# Side-chain substitutions in a minibinder against hydroxyacylglutathione hydrolase

The target is hydroxyacylglutathione hydrolase.

Target sequence: MSVKIVQFPCLQDNYGFLVRDEQSGAVAAIDAPDPHVILAQLTALGWTLSCVLTTHWHADHAGGNALLRDATGARIFGPREIARHSPLDVPVDDADEIMLGATRIQVLNTGGHTLEHVSYYLPSEDVVFVGDTLFALGCGRVFEGTFPQMWESLCRLMALPDRTDVYCAHEYTQANARFASRWAGAPHIERRFAEVAELRRRGVPTVPTQIGIEKATNPFLRVAELFPDMAPAAAFEKLRTAKDHFTG

Starting binder sequence: MYERDFSKELEKFFDRAIKFFERLYKVLQKYYSPKEARRIFRELLAKFLLLLAEFVKFFDDEDGDDFKKLTDKFAVRLYKLYQRFRKDDKQ

Co-folded model of the target and the binder:
Amino acid sequence: MSVKIVQFPCLQDNYGFLVRDEQSGAVAAIDAPDPHVILAQLTALGWTLSCVLTTHWHADHAGGNALLRDATGARIFGPREIARHSPLDVPVDDADEIMLGATRIQVLNTGGHTLEHVSYYLPSEDVVFVGDTLFALGCGRVFEGTFPQMWESLCRLMALPDRTDVYCAHEYTQANARFASRWAGAPHIERRFAEVAELRRRGVPTVPTQIGIEKATNPFLRVAELFPDMAPAAAFEKLRTAKDHFTG
Amino acid sequence: MYERDFSKELEKFFDRAIKFFERLYKVLQKYYSPKEARRIFRELLAKFLLLLAEFVKFFDDEDGDDFKKLTDKFAVRLYKLYQRFRKDDKQ
């Protein structure tokens, strides 16, 4: 691999991420959920932070940007909307390319959770950082966007190669599995639920996941199968709404 | 919220802690090779930054909390202190 990825717990249920281009030594943080933990990781690794790649404006993603920039001099990248809540040095849009040393990073518009939410795709590494758009066995709530927008964003992620590792921002998988189990109908999906339960019993992360695994088991990516008589965006809205009201 | 006097005590503690870490690094350099002194200092510093992360959690939900702001400022100062020592060792 031409990059090294370090994943660590932040806050109650967030993950922080550091990505190092091994050729140049350039380092990116993906979001800043807990800037003190991020500084501790940089210190322990002996790494120097080059930039922060921000997915969206929510406090558990952009909230540490000011502190990290002040402490390290790192440049803050992200969608324009984060500027109301965070320093922003380099605004990014869909299809923009960022270079982390020799490593190419493609910006994908994955709006819906927030209007301008973005994901960061490393095609040479088969890796995508998806913030709060997609989770293992789940997806983000639609707070600011529309259901069709979020569905289009999920379709964009589903179009990535199946082997692409998905780094999502939260450890929500066991709660997501409880909802997802209402829609299970296949042995491979039930095996995944059991695997998730065992991992979480042991305190082991369920992140990263993979696009192919999510396409095969995540009910939000299987809406056409679950609701064959509905247009997929409408089926997505139905399922997302059901989960928003789910109490189990 | 804590009393204003405690905010002043916390700030004084952080000022003293910066001086402590400056002195600690110089002491380590008397007893260890430059490589080992940096390793030990990094390990201690990283653990202290994690402690600050836990400390800040007590103030996350309070608007305008001086303790969180002081702790954030201290973390920045401490990290910049480490970066200065890192540069000096490479000379």

All structures and effects on binding described here come from computation, and none has been measured.

## 1. Ala53→Leu

In the starting design, which serves as the current lead, Ala53 of the binder's second helix only grazes the target's Asp34, His36 and Val37. With leucine in its place, the design is about as likely to bind, by the model. Leu53 packs against target His36, but the binder's Val56 loses hold of that same residue, so one contact may simply replace another. The mutation is not kept.

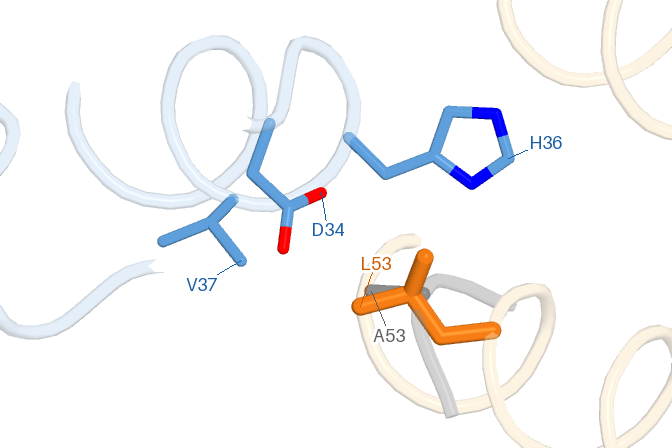
Ala53→Leu beside target Asp34, His36 and Val37, with the old side chain in gray, the new one in orange and target residues in blue. These views use one predicted model apiece and draw its polar contacts as dashes; only those that persist from model to model count as bonds in the text.

## 2. Tyr82→His

Tyr82, on the binder's third helix, rests against target Thr43 and is changed to histidine. The predicted likelihood of binding hardly moves. The smaller ring still reaches Thr43, which suggests that this contact does not require tyrosine. The current lead stands.

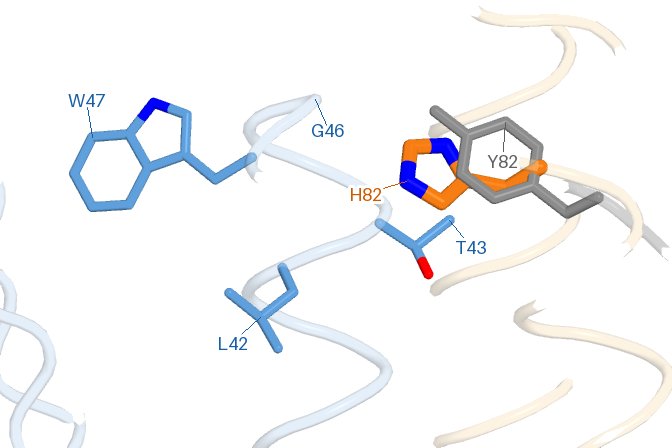
Tyr82→His with target Leu42, Thr43, Gly46 and Trp47.

## 3. Val56→Leu

Leucine replaces Val56, a second-helix binder residue that packs on target His36. The model finds this design no more or less likely to bind. Leu56 meets the same histidine and gains no other partner, so the extra carbon appears to add little. Valine is retained.

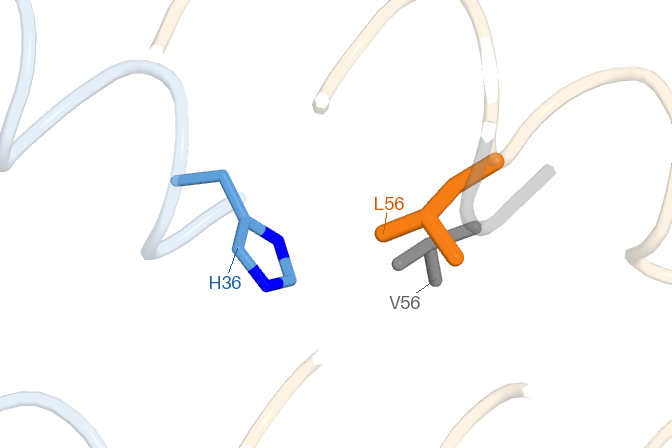
Val56→Leu next to target His36.

## 4. Ala46→Leu

Ala46 of the binder's second helix lies against Ala40, Thr43 and Ala44 on a target helix. Enlarging it to leucine makes the design less likely to bind, by the model. Leu46 keeps the alanines but loses Thr43, as does the binder's neighbouring Leu45. A methyl group lets helices approach closely, and the larger side chain probably props them apart. Alanine stays.

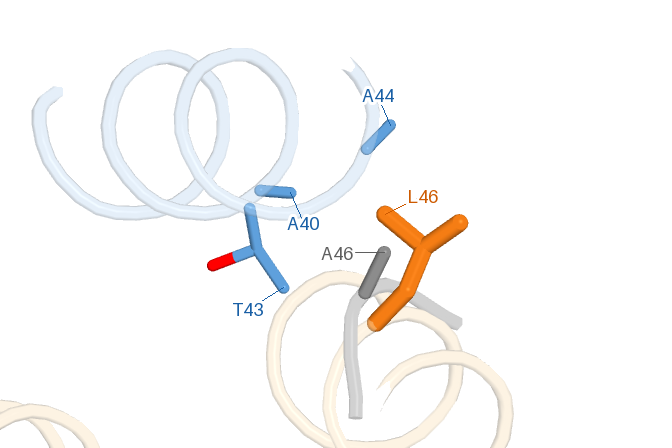
Ala46→Leu facing target Ala40, Thr43 and Ala44.

## 5. Leu52→Lys

The binder's Leu52, also on the second helix, makes only glancing contact with target His36 and is mutated to lysine. By the model, binding becomes less likely. Lys52 forms a hydrogen bond to His36, while the binder's Val56 stops packing there. The new bond may not repay the cost of confining a flexible, charged side chain and losing nonpolar contact. The mutation is discarded.

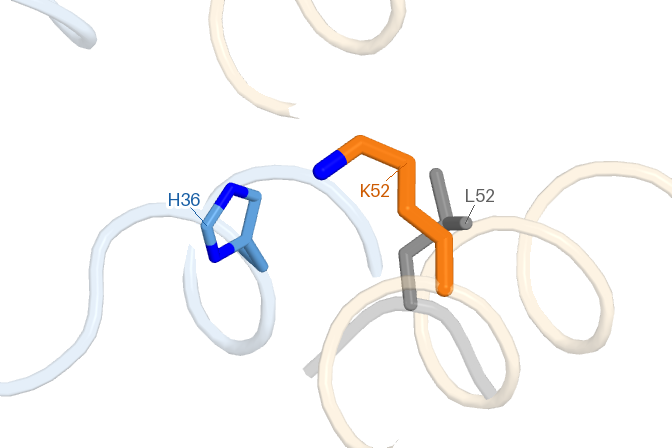
Leu52→Lys beside target His36.

## 6. Lys80→Asn

Lys80, on the binder's third helix, forms a salt bridge with target Asp70, hydrogen-bonds to its backbone and packs on target Ala71. The design carrying asparagine here is predicted to be less likely to bind. Asn80 merely brushes Ala71, and the binder's Val76 and Val56 lose their contacts with target Asp70 and His36, respectively. Being short and neutral, asparagine presumably supplies neither the reach nor the charge that suits this acidic site. Lysine is retained.

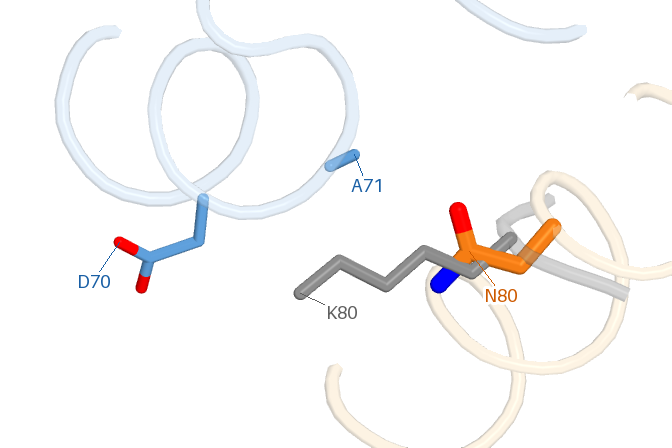
Lys80→Asn near target Asp70 and Ala71.

## 7. Ala53→Tyr

The binder's Ala53, in light contact with target Asp34, His36 and Val37, is now changed to tyrosine. The model rates the design less likely to bind than the current lead. Tyr53 nevertheless packs on all of these residues and hydrogen-bonds to Asp34, while the binder's Val56 parts from His36. Leucine displaced Val56 without penalty, so that loss alone is an unlikely explanation, and the rigid ring may simply be too large for the site. The current lead is unchanged.

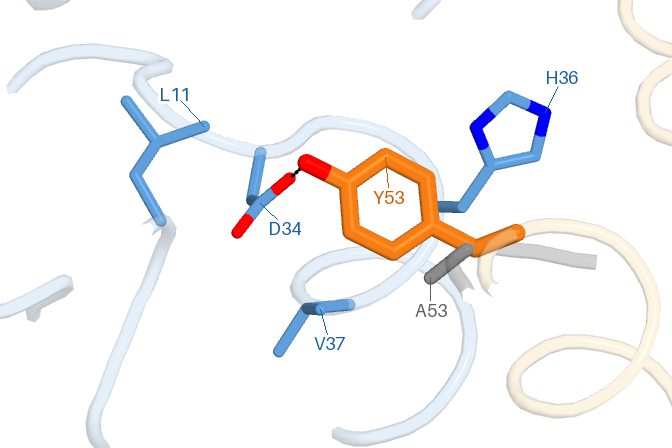
Ala53→Tyr with target Leu11, Asp34, His36 and Val37.

## 8. Leu49→Pro

Proline is substituted for Leu49, which sits within the binder's second helix and packs on target Leu39 and Ala40. This design is far less likely to bind, by the model. No reliable bound arrangement emerges, so its contacts cannot be described. Proline lacks the amide hydrogen needed for helical hydrogen bonding, and it probably distorts the helix as well as removing a hydrophobic contact. It is not carried forward.

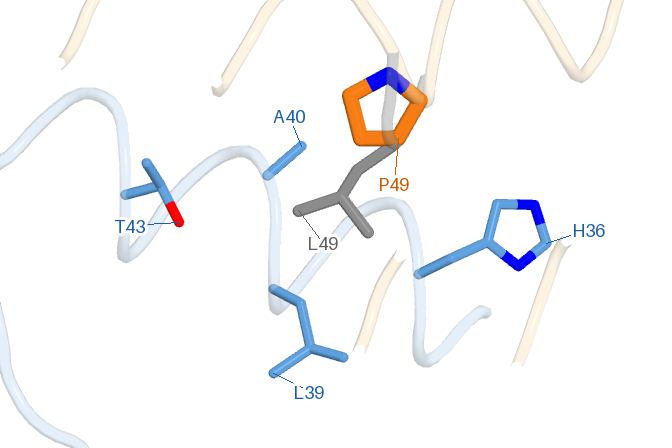
Leu49→Pro with target His36, Leu39, Ala40 and Thr43.

## 9. Asp72→Tyr

Asp72 of the binder's third helix hydrogen-bonds to target His36 and packs against target Leu67. When it becomes tyrosine, the computed likelihood of binding falls. Tyr72 touches both residues but makes no hydrogen bond, and the binder's Val56 gives way to Ala53 in packing on His36. A compact carboxylate seems a better partner for this histidine than an aromatic ring. Aspartate remains.

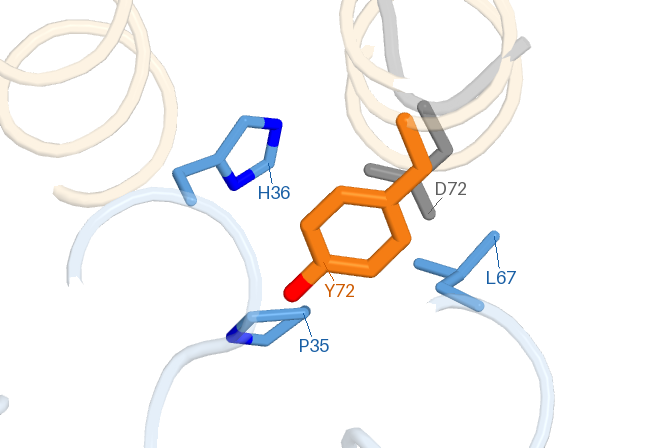
Asp72→Tyr beside target Pro35, His36 and Leu67.

## 10. Tyr82→Ser

The binder's Tyr82, which packs on target Thr43, is cut back to serine. Binding is about as likely as before, according to the model. Ser82 still touches Thr43. Elsewhere the binder's Gln83 gains a hydrogen bond to target Thr48, while its Val76 and Lys80 loosen their hold on target Asp70. Together with the histidine variant, this suggests that the ring contributes little in the current lead. The mutation is not adopted.

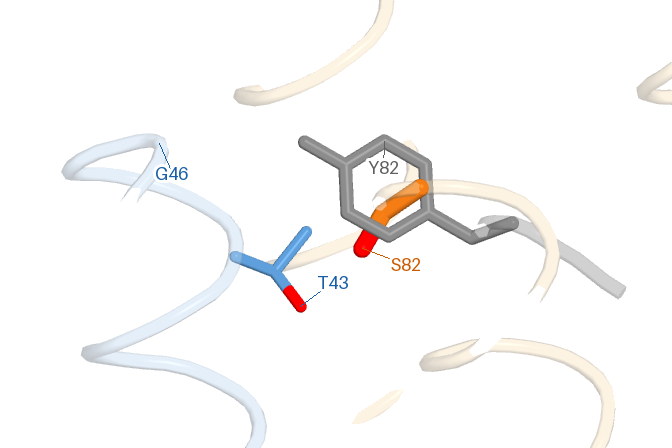
Tyr82→Ser near target Thr43 and Gly46.

## 11. Arg86→Leu

Arg86, late in the binder's third helix, hydrogen-bonds to a target loop through the backbone of Gly46 and through Thr48. Replacing it with leucine leaves the modelled likelihood of binding much the same. Leu86 has no stable target contact, although the binder's Tyr79 picks up a hydrogen bond to the backbone of target Trp47. The arginine's bonds may be worth little at this edge, where water can probably replace them. The current lead is kept.

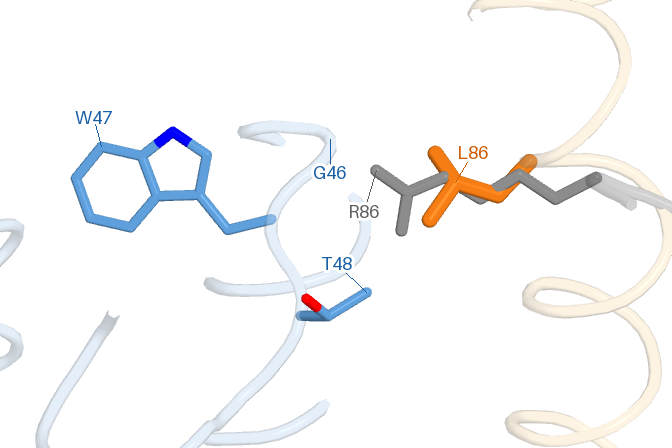
Arg86→Leu by the target loop residues Gly46, Trp47 and Thr48.

## 12. Val76→Phe

On the binder's third helix, Val76 fits against target Leu67, Asp70 and Ala71. Phenylalanine at this position yields a design that is less likely to bind, by the model. Phe76 loses Leu67, the backbone hydrogen bond made by the binder's Lys80 shifts from target Asp70 to Ala71, and the binder's Val56 leaves target His36. These changes suggest that the ring does not fit the space and nudges the binder out of position. Valine stays.

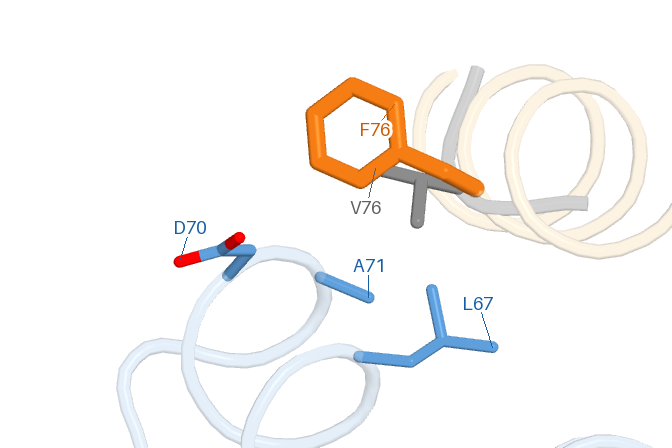
Val76→Phe against target Leu67, Asp70 and Ala71.

## 13. Ala53→Ser

Serine is placed at binder position 53, where alanine skims target Asp34, His36 and Val37. By the model, this design is more likely to bind. Ser53 hydrogen-bonds to Asp34 and packs on His36 without displacing the binder's Val56. Farther away, the binder's Tyr79 and Tyr82 gain hydrogen bonds to the backbone of the target loop, and its Arg86 loses the one to target Thr48.

Tyrosine also bonded to Asp34, and leucine also packed on His36, yet neither helped. The advantage therefore seems to lie in offering a hydroxyl with very little added bulk. This design becomes the current lead.

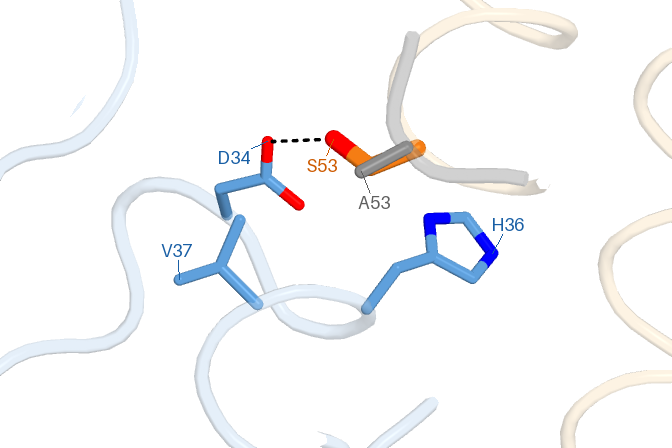
Ala53→Ser beside target Asp34, His36 and Val37.

## 14. Leu49→Phe

In the current lead, which carries Ser53, the binder's Leu49 packs on target Leu39 and Ala40 and is mutated to phenylalanine. The model judges the result more likely to bind. Phe49 keeps those contacts and extends to target Thr43, while the binder's Leu52 settles onto target His36. Some contacts lapse, including those of binder Ala46 with Thr43 and binder Lys80 with the backbone of target Asp70.

Unlike proline, phenylalanine is compatible with a helix, and its broad ring probably covers more of this largely nonpolar surface than leucine does. The mutation joins Ser53 in the current lead.

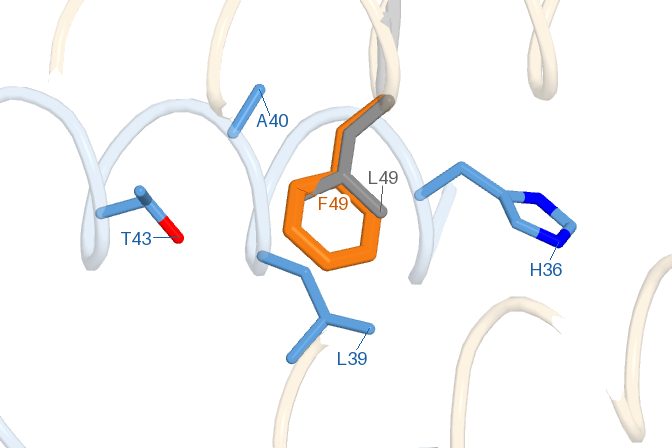
Leu49→Phe over target His36, Leu39, Ala40 and Thr43.

## 15. Tyr79→Phe

Tyr79 of the binder's third helix packs on target Leu39, Ala71 and Thr72 and hydrogen-bonds to the backbone of target Trp47. Changing it to phenylalanine, which removes only the hydroxyl, makes binding more likely in the model. Phe79 gives up the hydrogen bond, retains the packing and also contacts target Leu42. The binder's Tyr82 gains hydrogen bonds to the backbone of target Leu42 and Gly46, and its Ala46 returns to target Thr43.

A wholly nonpolar ring plausibly seats better among these side chains, with no hydroxyl to strip of water. The current lead now carries Ser53, Phe49 and Phe79.

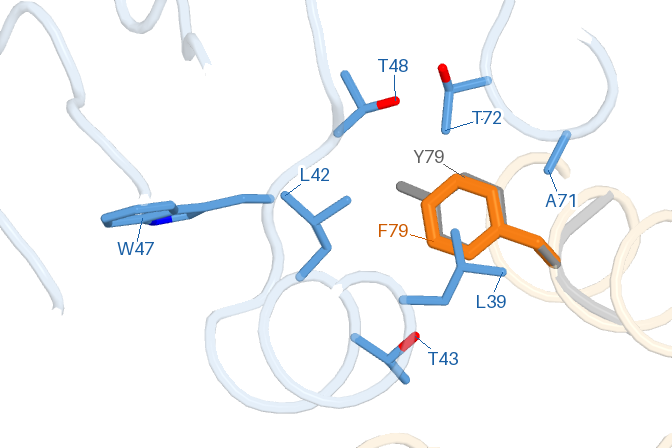
Tyr79→Phe among target Leu39, Leu42, Trp47, Ala71 and Thr72.

## 16. Gln83→Met

Gln83, on the binder's third helix, hydrogen-bonds to target Thr48 in the current lead and is replaced by methionine. The design is predicted to be about equally likely to bind. Met83 only skirts target Thr48, Ala71 and Thr72, and the binder's Arg86 loses its packing on target Trp47. As with the Arg86 mutation, a hydrogen bond to this loop appears dispensable. Glutamine is retained.

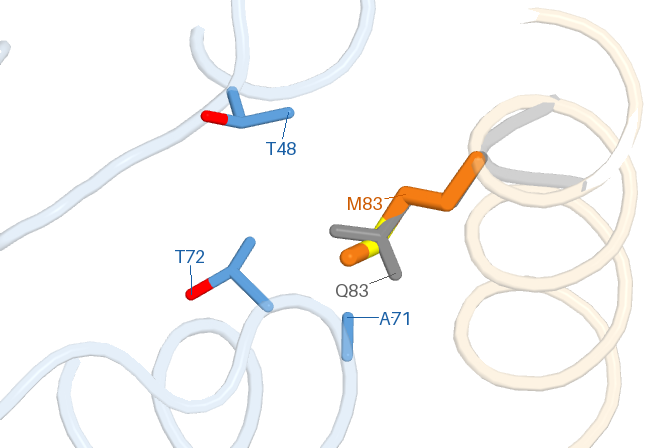
Gln83→Met near target Thr48, Ala71 and Thr72.

## 17. Gly64→Asn

Gly64 lies in a binder loop, makes no lasting contact with the target and is mutated to asparagine. The model sees no real difference in the likelihood of binding. Asn64 also stays clear of the target, and since both residues are common in turns, the loop probably accommodates either. The mutation is not kept.

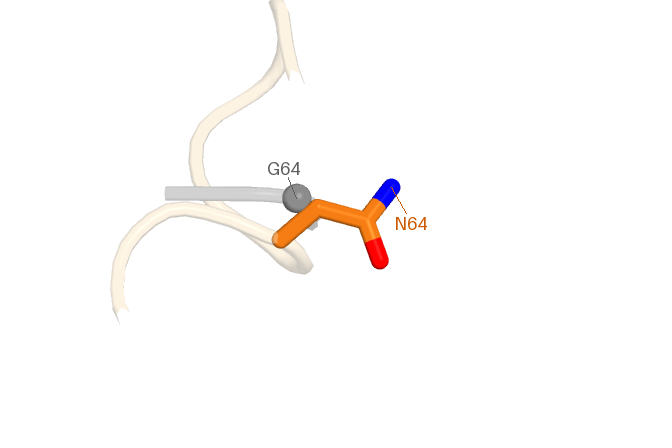
Gly64→Asn, with no target residue close enough to be drawn.

## The resulting design

The best design is the one from section 15, combining Leu49→Phe, Ala53→Ser and Tyr79→Phe. By the model, it is far more likely to bind than the starting design, and its interface is predicted with confidence.

Final binder sequence: MYERDFSKELEKFFDRAIKFFERLYKVLQKYYSPKEARRIFRELLAKFFLLLSEFVKFFDDEDGDDFKKLTDKFAVRLFKLYQRFRKDDKQ

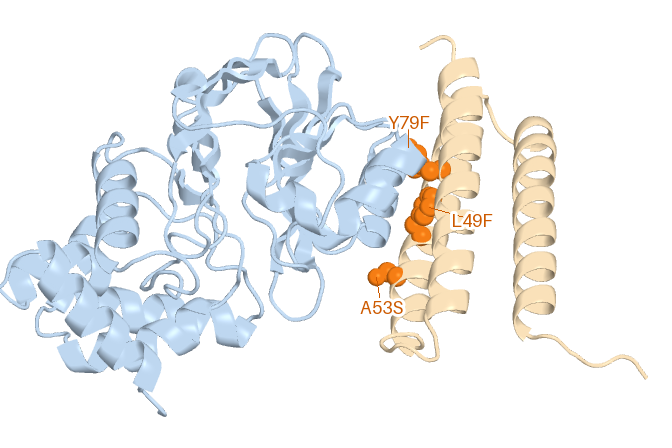
The final complex, with the target in pale blue, the binder in pale orange and the side chains that differ from the start as orange spheres.

## What the target asks of a binder

The predictions favor a hydrophobic centre, with phenylalanine at binder positions 49 and 79 covering target Leu39 and its neighbours Ala40, Leu42, Thr43, Ala71 and Thr72. Beside it they favor compact side chains: alanine at binder position 46 against the target's Ala40, Thr43 and Ala44, and valine at 76 against its Asp70 and Ala71.

Around this centre, the model prefers well-matched polar partners, namely binder Ser53 for target Asp34, binder Asp72 for target His36 and binder Lys80 near target Asp70. Binder Leu52 and Val56 give His36 nonpolar cover, and leucine serves equally at 56. Binder positions 64, 82, 83 and 86 tolerate the substitutions tried, although Tyr82 makes more contacts in the final design than it did when tested.

The predictions argue most strongly against proline within the binder's second helix. They also disfavor leucine at binder position 46, aromatic rings at 53, 72 and 76, lysine at 52 and a short, neutral residue at 80. An added hydrogen bond is no guarantee of improvement here, and the model appears to reward one only when the side chain that makes it also fits the space.